# Mutating a minibinder against an AbiEii/AbiGii family nucleotidyl transferase

The binder covers a surface built from helices and a neighbouring loop, where leucine and isoleucine side chains lie among charged ones. This surface belongs to the target, a nucleotidyl transferase of the AbiEii/AbiGii toxin family.

Target sequence: MEQSKTADGIKIDSLLDIAVNKTFTIYQKPRGRDFIDLYLIIKEKEWSFTDLRKKARSKFETHMDPLQMAKQLLEADIVVDYPRMLLPLEPKIWQDFWKQEAAKLKNEALV

Starting binder, 90 residues: SLEKKIKRKARALVKLAKKSGIPIEDEKDLLKEAEKMLRRYAKRNPKKAKEYLNVDVDEDDVSKIPLPEEEDLDSDDVQAYFIYKQALNQ

Predicted complex (target, then binder):
């Protein structure tokens, strides 16, 4: 259950910290809400998933294998949890976003 | 009371979402999530939340309703917050 061992005493933008934590959660055991939440944050702030992965690696001191992350991102198409917001955003939009990110990671790993 | 103001502001946020054309399958659930968001805001930063909740909103024109500050956003409220943010952008 414990996911972080650092950073609580540092004044970090709450939204950035949420995004970094969710990046690590997706690597470990994603829920549908994590894909939706992180998609929304990335689109609003125009942050890159690559930068968030770097920050998550630093914060959690854990290597996140690109092919494993790509596998986790593809879970966006098959998650079945029921967000309490009940889909104000068309699911295909955020699902396609994560599919594209997974493809980028696969391409990086296959070079 | 604070609770009464939370409920009033939550209703205004839901009205904003409805006017924006965003599909809402369950207005009661969206209302409950707005109330939870505002209660978490009040817990995280009571002074800012009190100031926010004391701002009167014209319920006939919610297109200019301010949102809570992003720096005080709870991780449980990301989806609700961005529904309302998307609604304001329409």
């Amino acid at each position: 259950m414990e996911q972080s061992k650092t950073a609580d005493g540092i004044k970090i933008d709450s939204l950035l910290d949420i995004a970094v934590n969710k990046t690590f959660t997706i690597y470990q055991k994603p829920r549908g809400r994590d894909f939706i939440d992180l998609y929304l944050i990335i689109k609003e702030k125009e942050w890159s998933f690559t930068d968030l992965r770097k920050k998550a690696r630093s914060k959690f001191e854990t290597h996140m294998d690109p092919l494993q992350m790509a596998k986790q991102l593809l879970e966006a198409d098959i998650v079945v949890d029921y967000p309490r917001m009940l889909l104000p955003l068309e699911p295909k939009i955020w699902q396609d976003f994560w599919k594209q990110e997974a493809a980028k990671l696969k391409n990086e790993a296959l070079v | 009371s604070l609770e009464k103001k939370i409920k009033r502001k939550a209703r205004a946020l839901v009205k904003l979402a409805k006017k924006s054309g965003i599909p809402i399958e369950d207005e009661k659930d969206l209302l409950k999530e707005a109330e939870k968001m505002l209660r978490r805001y009040a817990k995280r930063n009571p002074k800012k939340a009190k100031e926010y909740l004391n701002v009167d909103v014209d319920e006939d024109d919610v297109s200019k309703i301010p949102l809570p500050e992003e720096e005080d956003l709870d991780s449980d409220d990301v989806q609700a917050y961005f529904i309302y943010k998307q609604a304001l952008n329409q």

At the outset, the binder's fourth helix lies against target L15, D37, L40, I41, E44 and M85. The loop before it reaches target S14, I18, R33 and K45, while the second helix forms a salt bridge with target R84. Every structure and outcome here comes from computation, with nothing measured at the bench. Each mutant is made from the running best and compared with it.

## E71F and A80F

Binder E71, in the loop, grazes target S14, while A80 in helix 4 has no lasting partner. With phenylalanine at both positions, the modelled interaction is essentially unchanged, and the starting design stays. F71 has no stable contact and F80 only brushes target L86. Contacts gained and lost elsewhere may offset each other.

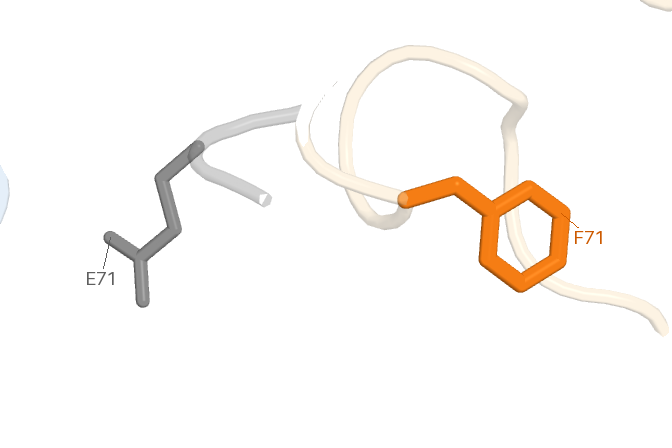
Binder E71F, with the old binder laid onto the new pose, the old side chain gray and the new one orange; target residues, blue in close-ups, are too distant to appear here. Throughout, dashed lines are the polar contacts of just the one model drawn; the discussion ignores those that don't recur across predictions.

## F82L

Binder F82, in helix 4, rests against target L15, L40, I41 and E44. Leucine here gives a better predicted binder, which becomes the running best. L82 gives up L15 but holds the others, and binder Q79 gains contacts with target L40, L86 and L87. A smaller hydrophobic side chain may let the helix settle more comfortably.

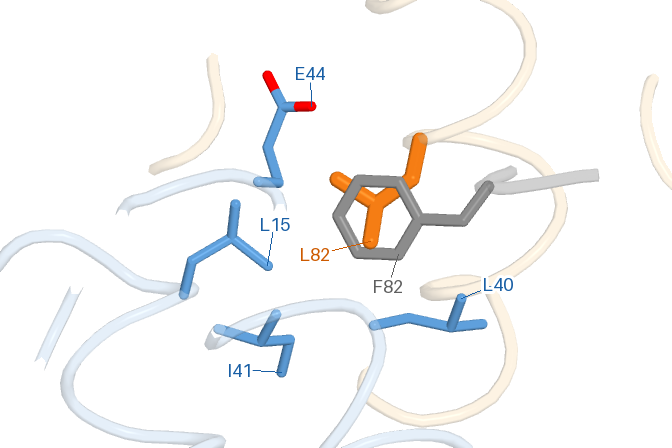
Binder F82L beside target L15, L40, I41 and E44.

## I83V

Next along helix 4, binder I83 touches L86 and L87 in the target's loop. The modelled interface improves with valine, and the mutation is kept. V83 has the same partners, while binder L30 gains contact with target L86 and binder Q79 loses its hydrogen bond to the target L87 backbone. Removing a carbon perhaps eases the fit around this loop.

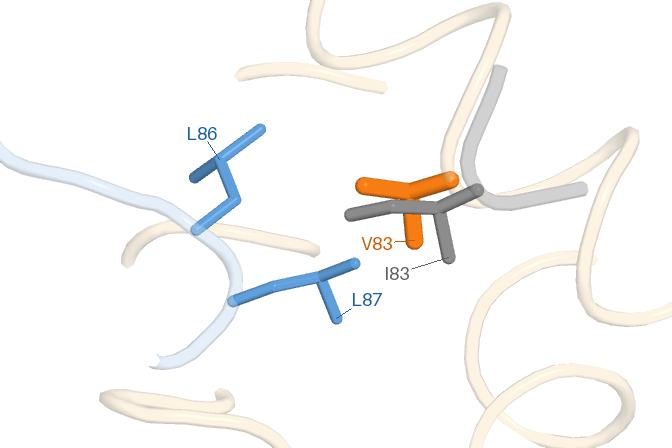
Binder I83V with target L86 and L87.

## E51K

This mutation reverses the charge of binder E51, a helix 3 residue with no persistent target contact. The predicted effect is neutral, and the running best stands. Lysine finds no partner either, which probably explains the indifference.

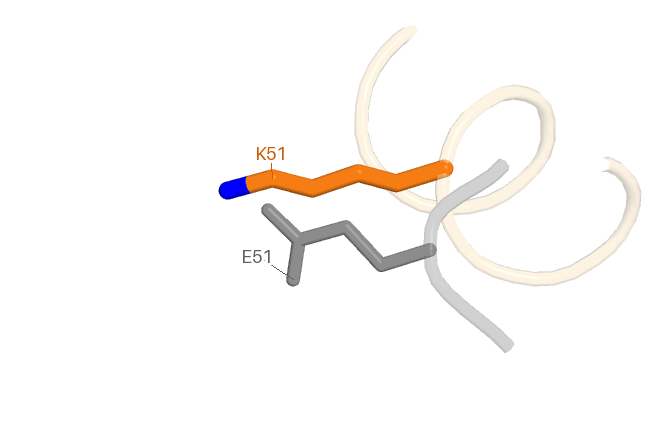
Binder E51K, with no target residue near enough to draw.

## E71L

Leucine replaces binder E71, which lightly brushes target K11 and S14 from the loop. The modelled interaction gets weaker, so glutamate stays. L71 makes a backbone hydrogen bond to target S14, but binder E70 loses its packing against target L15, and binder L73 and S75 leave target I18. The cost may come from a shift of the surrounding loop.

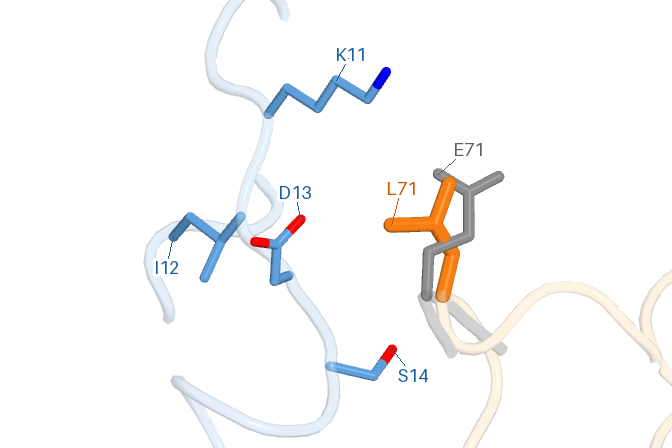
Binder E71L near target K11, I12, D13 and S14.

## K85S

Binder K85, in helix 4, sits near another positive charge, target K45. Changing it to serine leaves the prediction about level, and the mutation is dropped. S85 has no regular partner, while binder D26 gains a salt bridge with target R84. Relieving an apparent repulsion does not necessarily bring a net benefit.

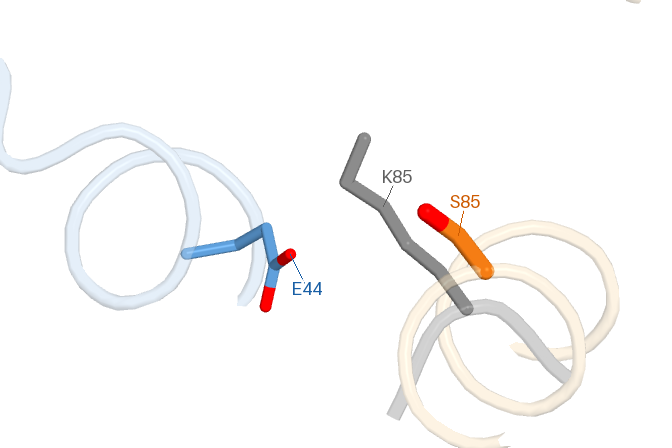
Binder K85S with target E44.

## E70D

Binder E70, in the loop, lies against target L15 and makes a backbone hydrogen bond to S14, close to the like-charged D13. With aspartate, the predicted effect is strongly negative, and the mutant is set aside. The binder can no longer be placed reliably, so its new contacts are unknown. Aspartate keeps the charge but is one methylene shorter, suggesting that reach matters here.

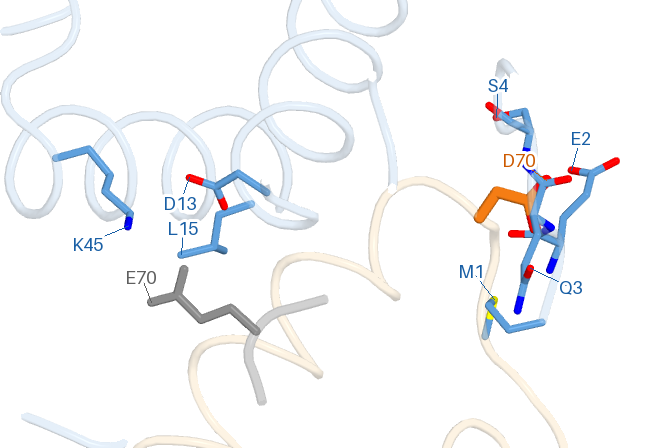
Binder E70D laid onto the earlier design's pose, with target residues including D13, L15 and K45.

## R44K

Binder R44, in helix 2, has no consistent contact with the target. Lysine makes neither a better nor a poorer predicted binder, so arginine remains. The new side chain keeps the charge and also lacks a steady partner, so there is probably little to disturb.

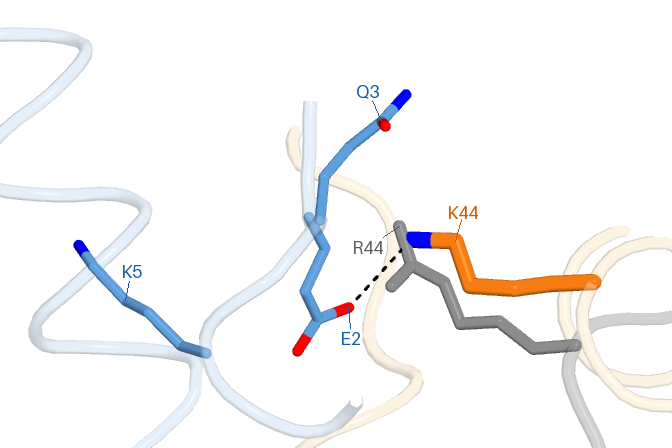
Binder R44K with target E2, Q3 and K5.

## Q79N

From helix 4, binder Q79 touches target L40, M85 and L86 and hydrogen-bonds to the L86 backbone. Shortening it to asparagine yields a poorer predicted binder, which is not kept. N79 still meets L40 and L86 but loses M85 and the hydrogen bond, and binder L73 slips off target I18. The shorter amide probably cannot span the same gap.

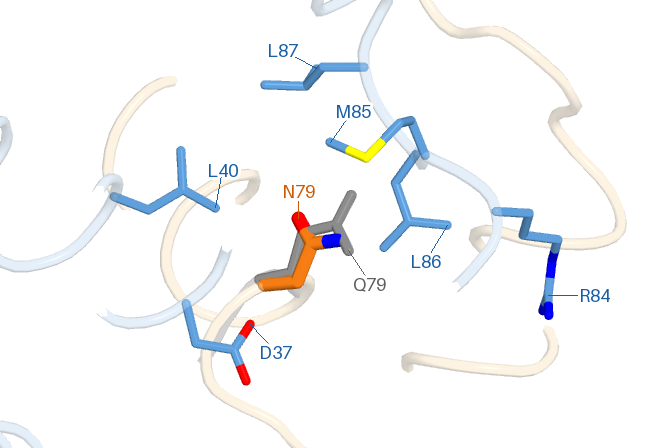
Binder Q79N among target D37, L40 and R84 through L87.

## Q79Y

The same binder glutamine, nestled against target L40, M85 and L86, now becomes tyrosine. The modelled interface deteriorates, and Q79 is retained. Y79 keeps those partners and adds L87, hydrogen-bonding to the backbones of L86 and L87, but binder D29 loses its salt bridge with target R84. Together with the asparagine result, this suggests a site sized for glutamine, where extra contacts need not mean a better fit.

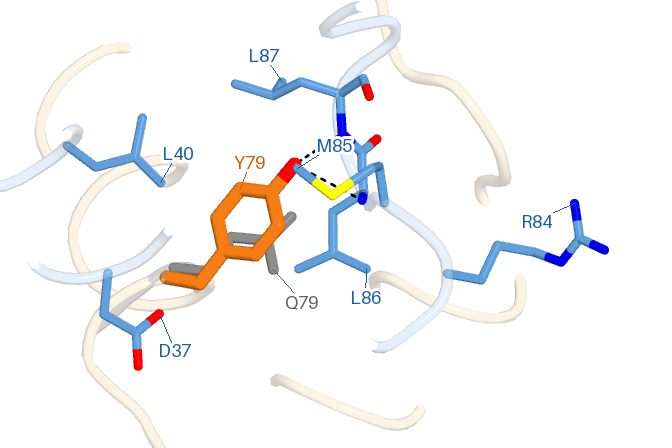
Binder Q79Y among target D37, L40 and R84 through L87.

## P23V

Binder P23, in the loop before helix 2, leans on target P88. Valine makes little predicted difference and is not adopted. It also touches P88, although binder D76 loses its backbone hydrogen bond to target R33. Either small nonpolar side chain seems adequate.

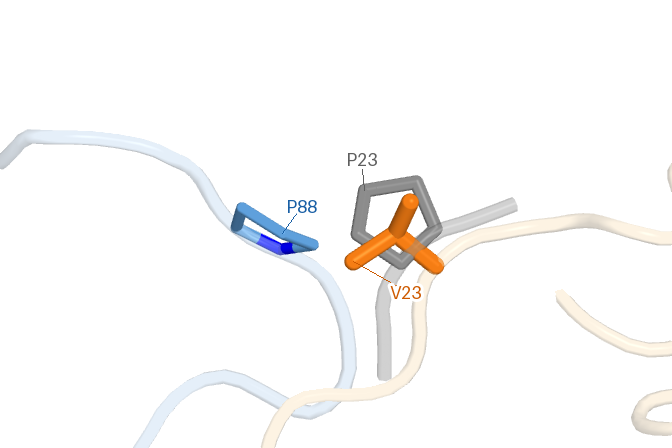
Binder P23V next to target P88.

## L73Q

Binder L73 extends from its loop to cover target L15 and I18. Glutamine in its place makes a far poorer predicted binder, and leucine stays. No dependable arrangement of the complex emerges. A plausible reason is that a polar amide is costly to bury against these hydrophobic side chains.

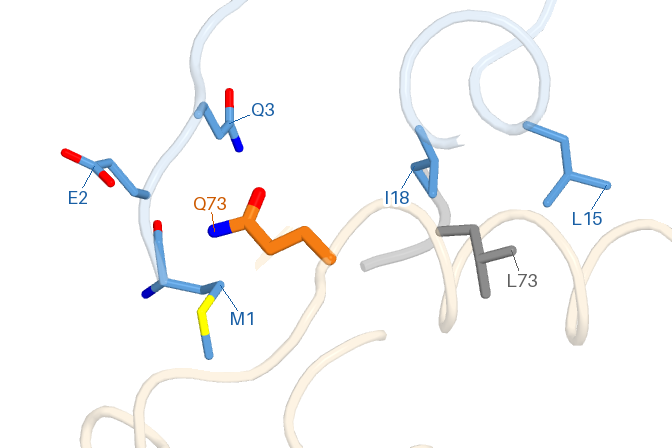
Binder L73Q laid onto the earlier design's pose, with target residues including L15 and I18.

## L30F and E70D

This mutant combines phenylalanine at binder L30, which touches target L86 from helix 2, with aspartate at binder E70, which contacts target S14 and L15. The modelled interaction gets much weaker, and neither mutation is kept. F30 still meets L86, while D70 retains the backbone hydrogen bond to S14 but loses L15. Since E70D is very damaging alone, it could account for the result, leaving the effect of L30F unresolved.

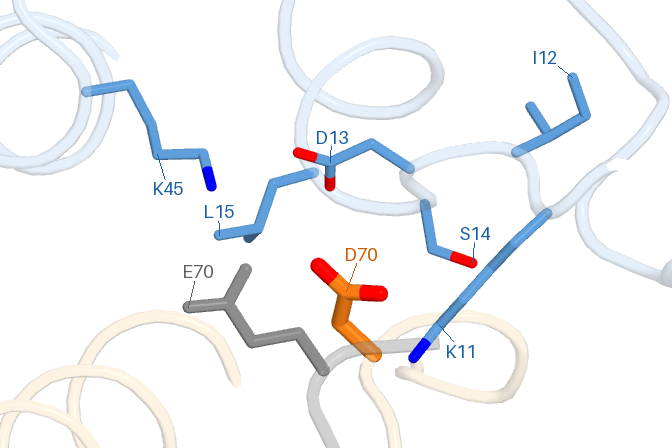
Binder E70D with target K11 through L15 and K45.

## I22L

Binder I22, in the loop before helix 2, only skims target L87. The predicted effect of leucine is positive, making this mutant the running best. L22 touches L87 just as lightly, so the contacts do not explain the gain.

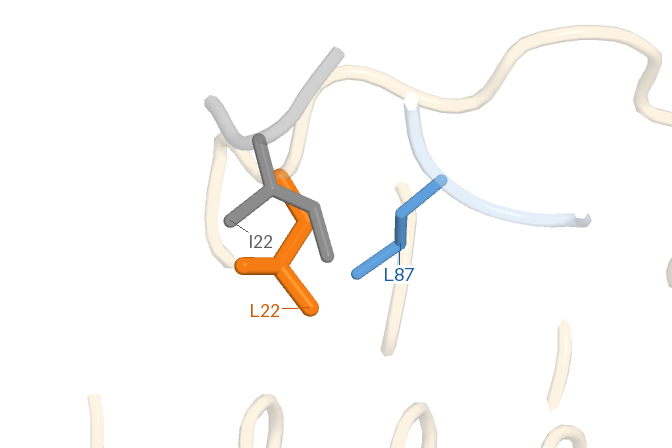
Binder I22L beside target L87.

## E71F and L73I

Two binder loop residues change together: E71, which grazes target K11 and S14, and L73, which covers target L15 and I18. The predicted effect is negative, and both mutations are discarded. F71 only brushes K11, and I73 keeps I18 but loses L15. Binder S75 and V78 also leave target I18, and binder L30 leaves target L86. Isoleucine's branching near the backbone may fit poorly, but neither mutation is tested alone.

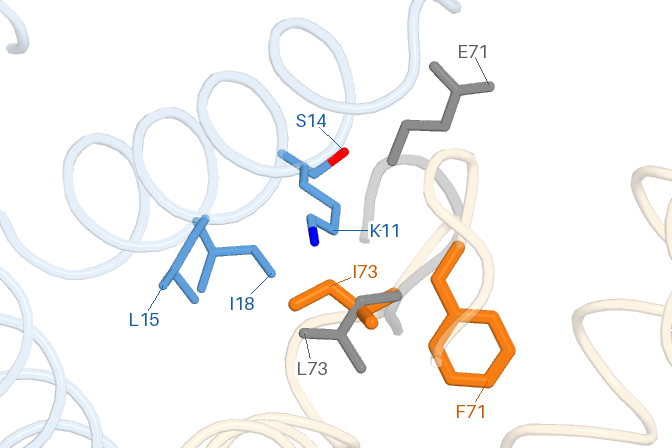
Binder L73I and E71F with target K11, S14, L15 and I18.

## L30W

Tryptophan replaces binder L30, the helix 2 residue lying against target L86. The modelled interface deteriorates sharply, so the running best is unchanged. W30 reaches both L86 and L87, but binder E25 loses its packing against them and its backbone-to-backbone hydrogen bond with L86. The bulky ring probably wedges the binder and target loops apart.

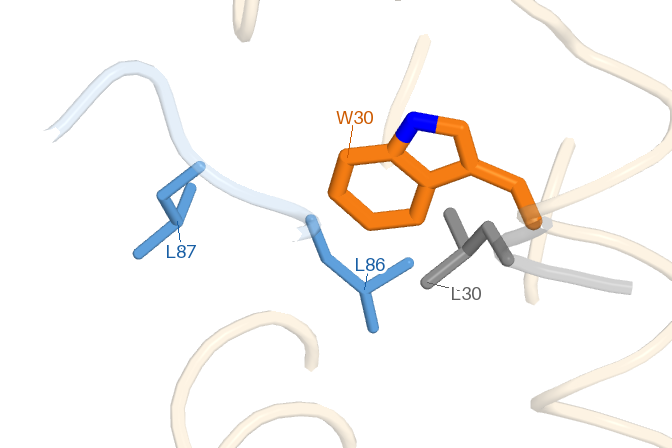
Binder L30W with target L86 and L87.

## L82Q

Binder L82, in helix 4, sits against target L40, I41 and E44. Glutamine here has a large negative predicted effect and is rejected. Q82 keeps L40 and E44 but loses I41. With leucine ahead of both phenylalanine and glutamine, the site appears to prefer a nonpolar side chain of moderate size.

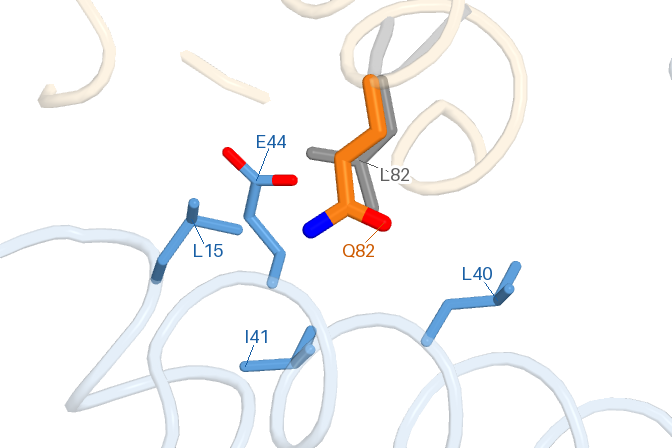
Binder L82Q beside target L15, L40, I41 and E44.

## E25V and Y84F

Binder E25, in a loop, lies along target L86, L87 and P88 and shares a backbone-to-backbone hydrogen bond with L86. Binder Y84, in helix 4, has no sustained target contact. With valine and phenylalanine in their places, the modelled interaction gets stronger, and both mutations are carried forward. V25 preserves the same contacts, and F84 still has no steady partner. Valine may suit this nonpolar stretch better than a charged residue does, but the two contributions cannot be separated.

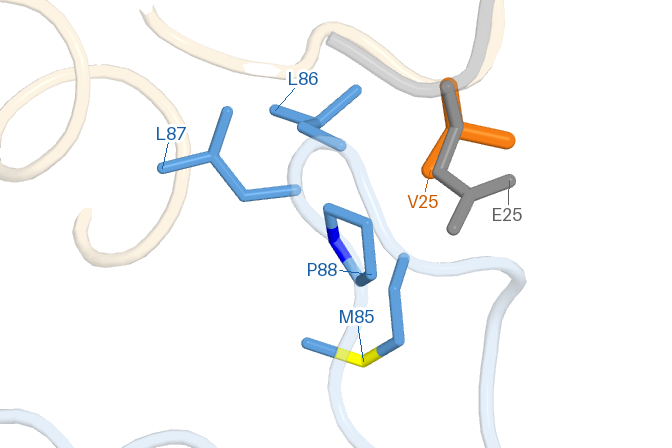
Binder E25V alongside target M85, L86, L87 and P88.

## The resulting design

The overall best carries I22L, E25V, F82L, I83V and Y84F. It is a far better predicted binder than the starting design, and its interface is modelled with confidence.

Final sequence: SLEKKIKRKARALVKLAKKSGLPIVDEKDLLKEAEKMLRRYAKRNPKKAKEYLNVDVDEDDVSKIPLPEEEDLDSDDVQAYLVFKQALNQ

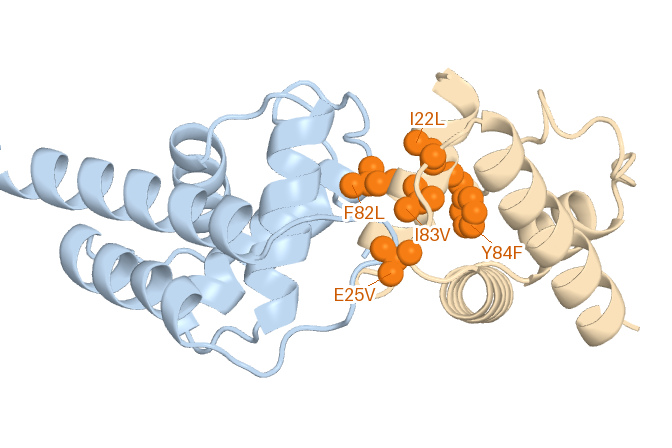
The whole final complex, with the target pale blue, the binder pale orange and the side chains that differ from the start as orange spheres.

## What this target wants from a binder

On the target's helices, the predictions favor medium-sized hydrophobic side chains: leucine at binder position 73 over target L15 and I18, and leucine at binder position 82 against target L40 and E44. Glutamate is strongly preferred to aspartate at binder position 70, beside target S14 and L15. Binder V78 against target I18, D37 and I41, and the salt bridges from binder D76 and D29 to target R33 and R84 respectively, also feature in the final model, though these positions are untested.

Along the target loop from M85 to P88, the predictions favor compact nonpolar packing combined with hydrogen bonds to the backbone. Binder L22, P23, V25, L30 and V83 supply the packing, while the V25 backbone and the Q79 side chain bond to target L86. Glutamine at binder position 79 links this loop to the helical patch and fares better than either a shorter or a bulkier replacement.

The changes to avoid in the binder are polar glutamine at 73 or 82, shortening at 70 or 79, tryptophan at 30, tyrosine at 79 and leucine at 71. The mutations tried at 44, 51 and 85 offer no predicted gain. Overall, the predictions favor side chains that fit without displacing their neighbours, even when a larger one would touch more of the target.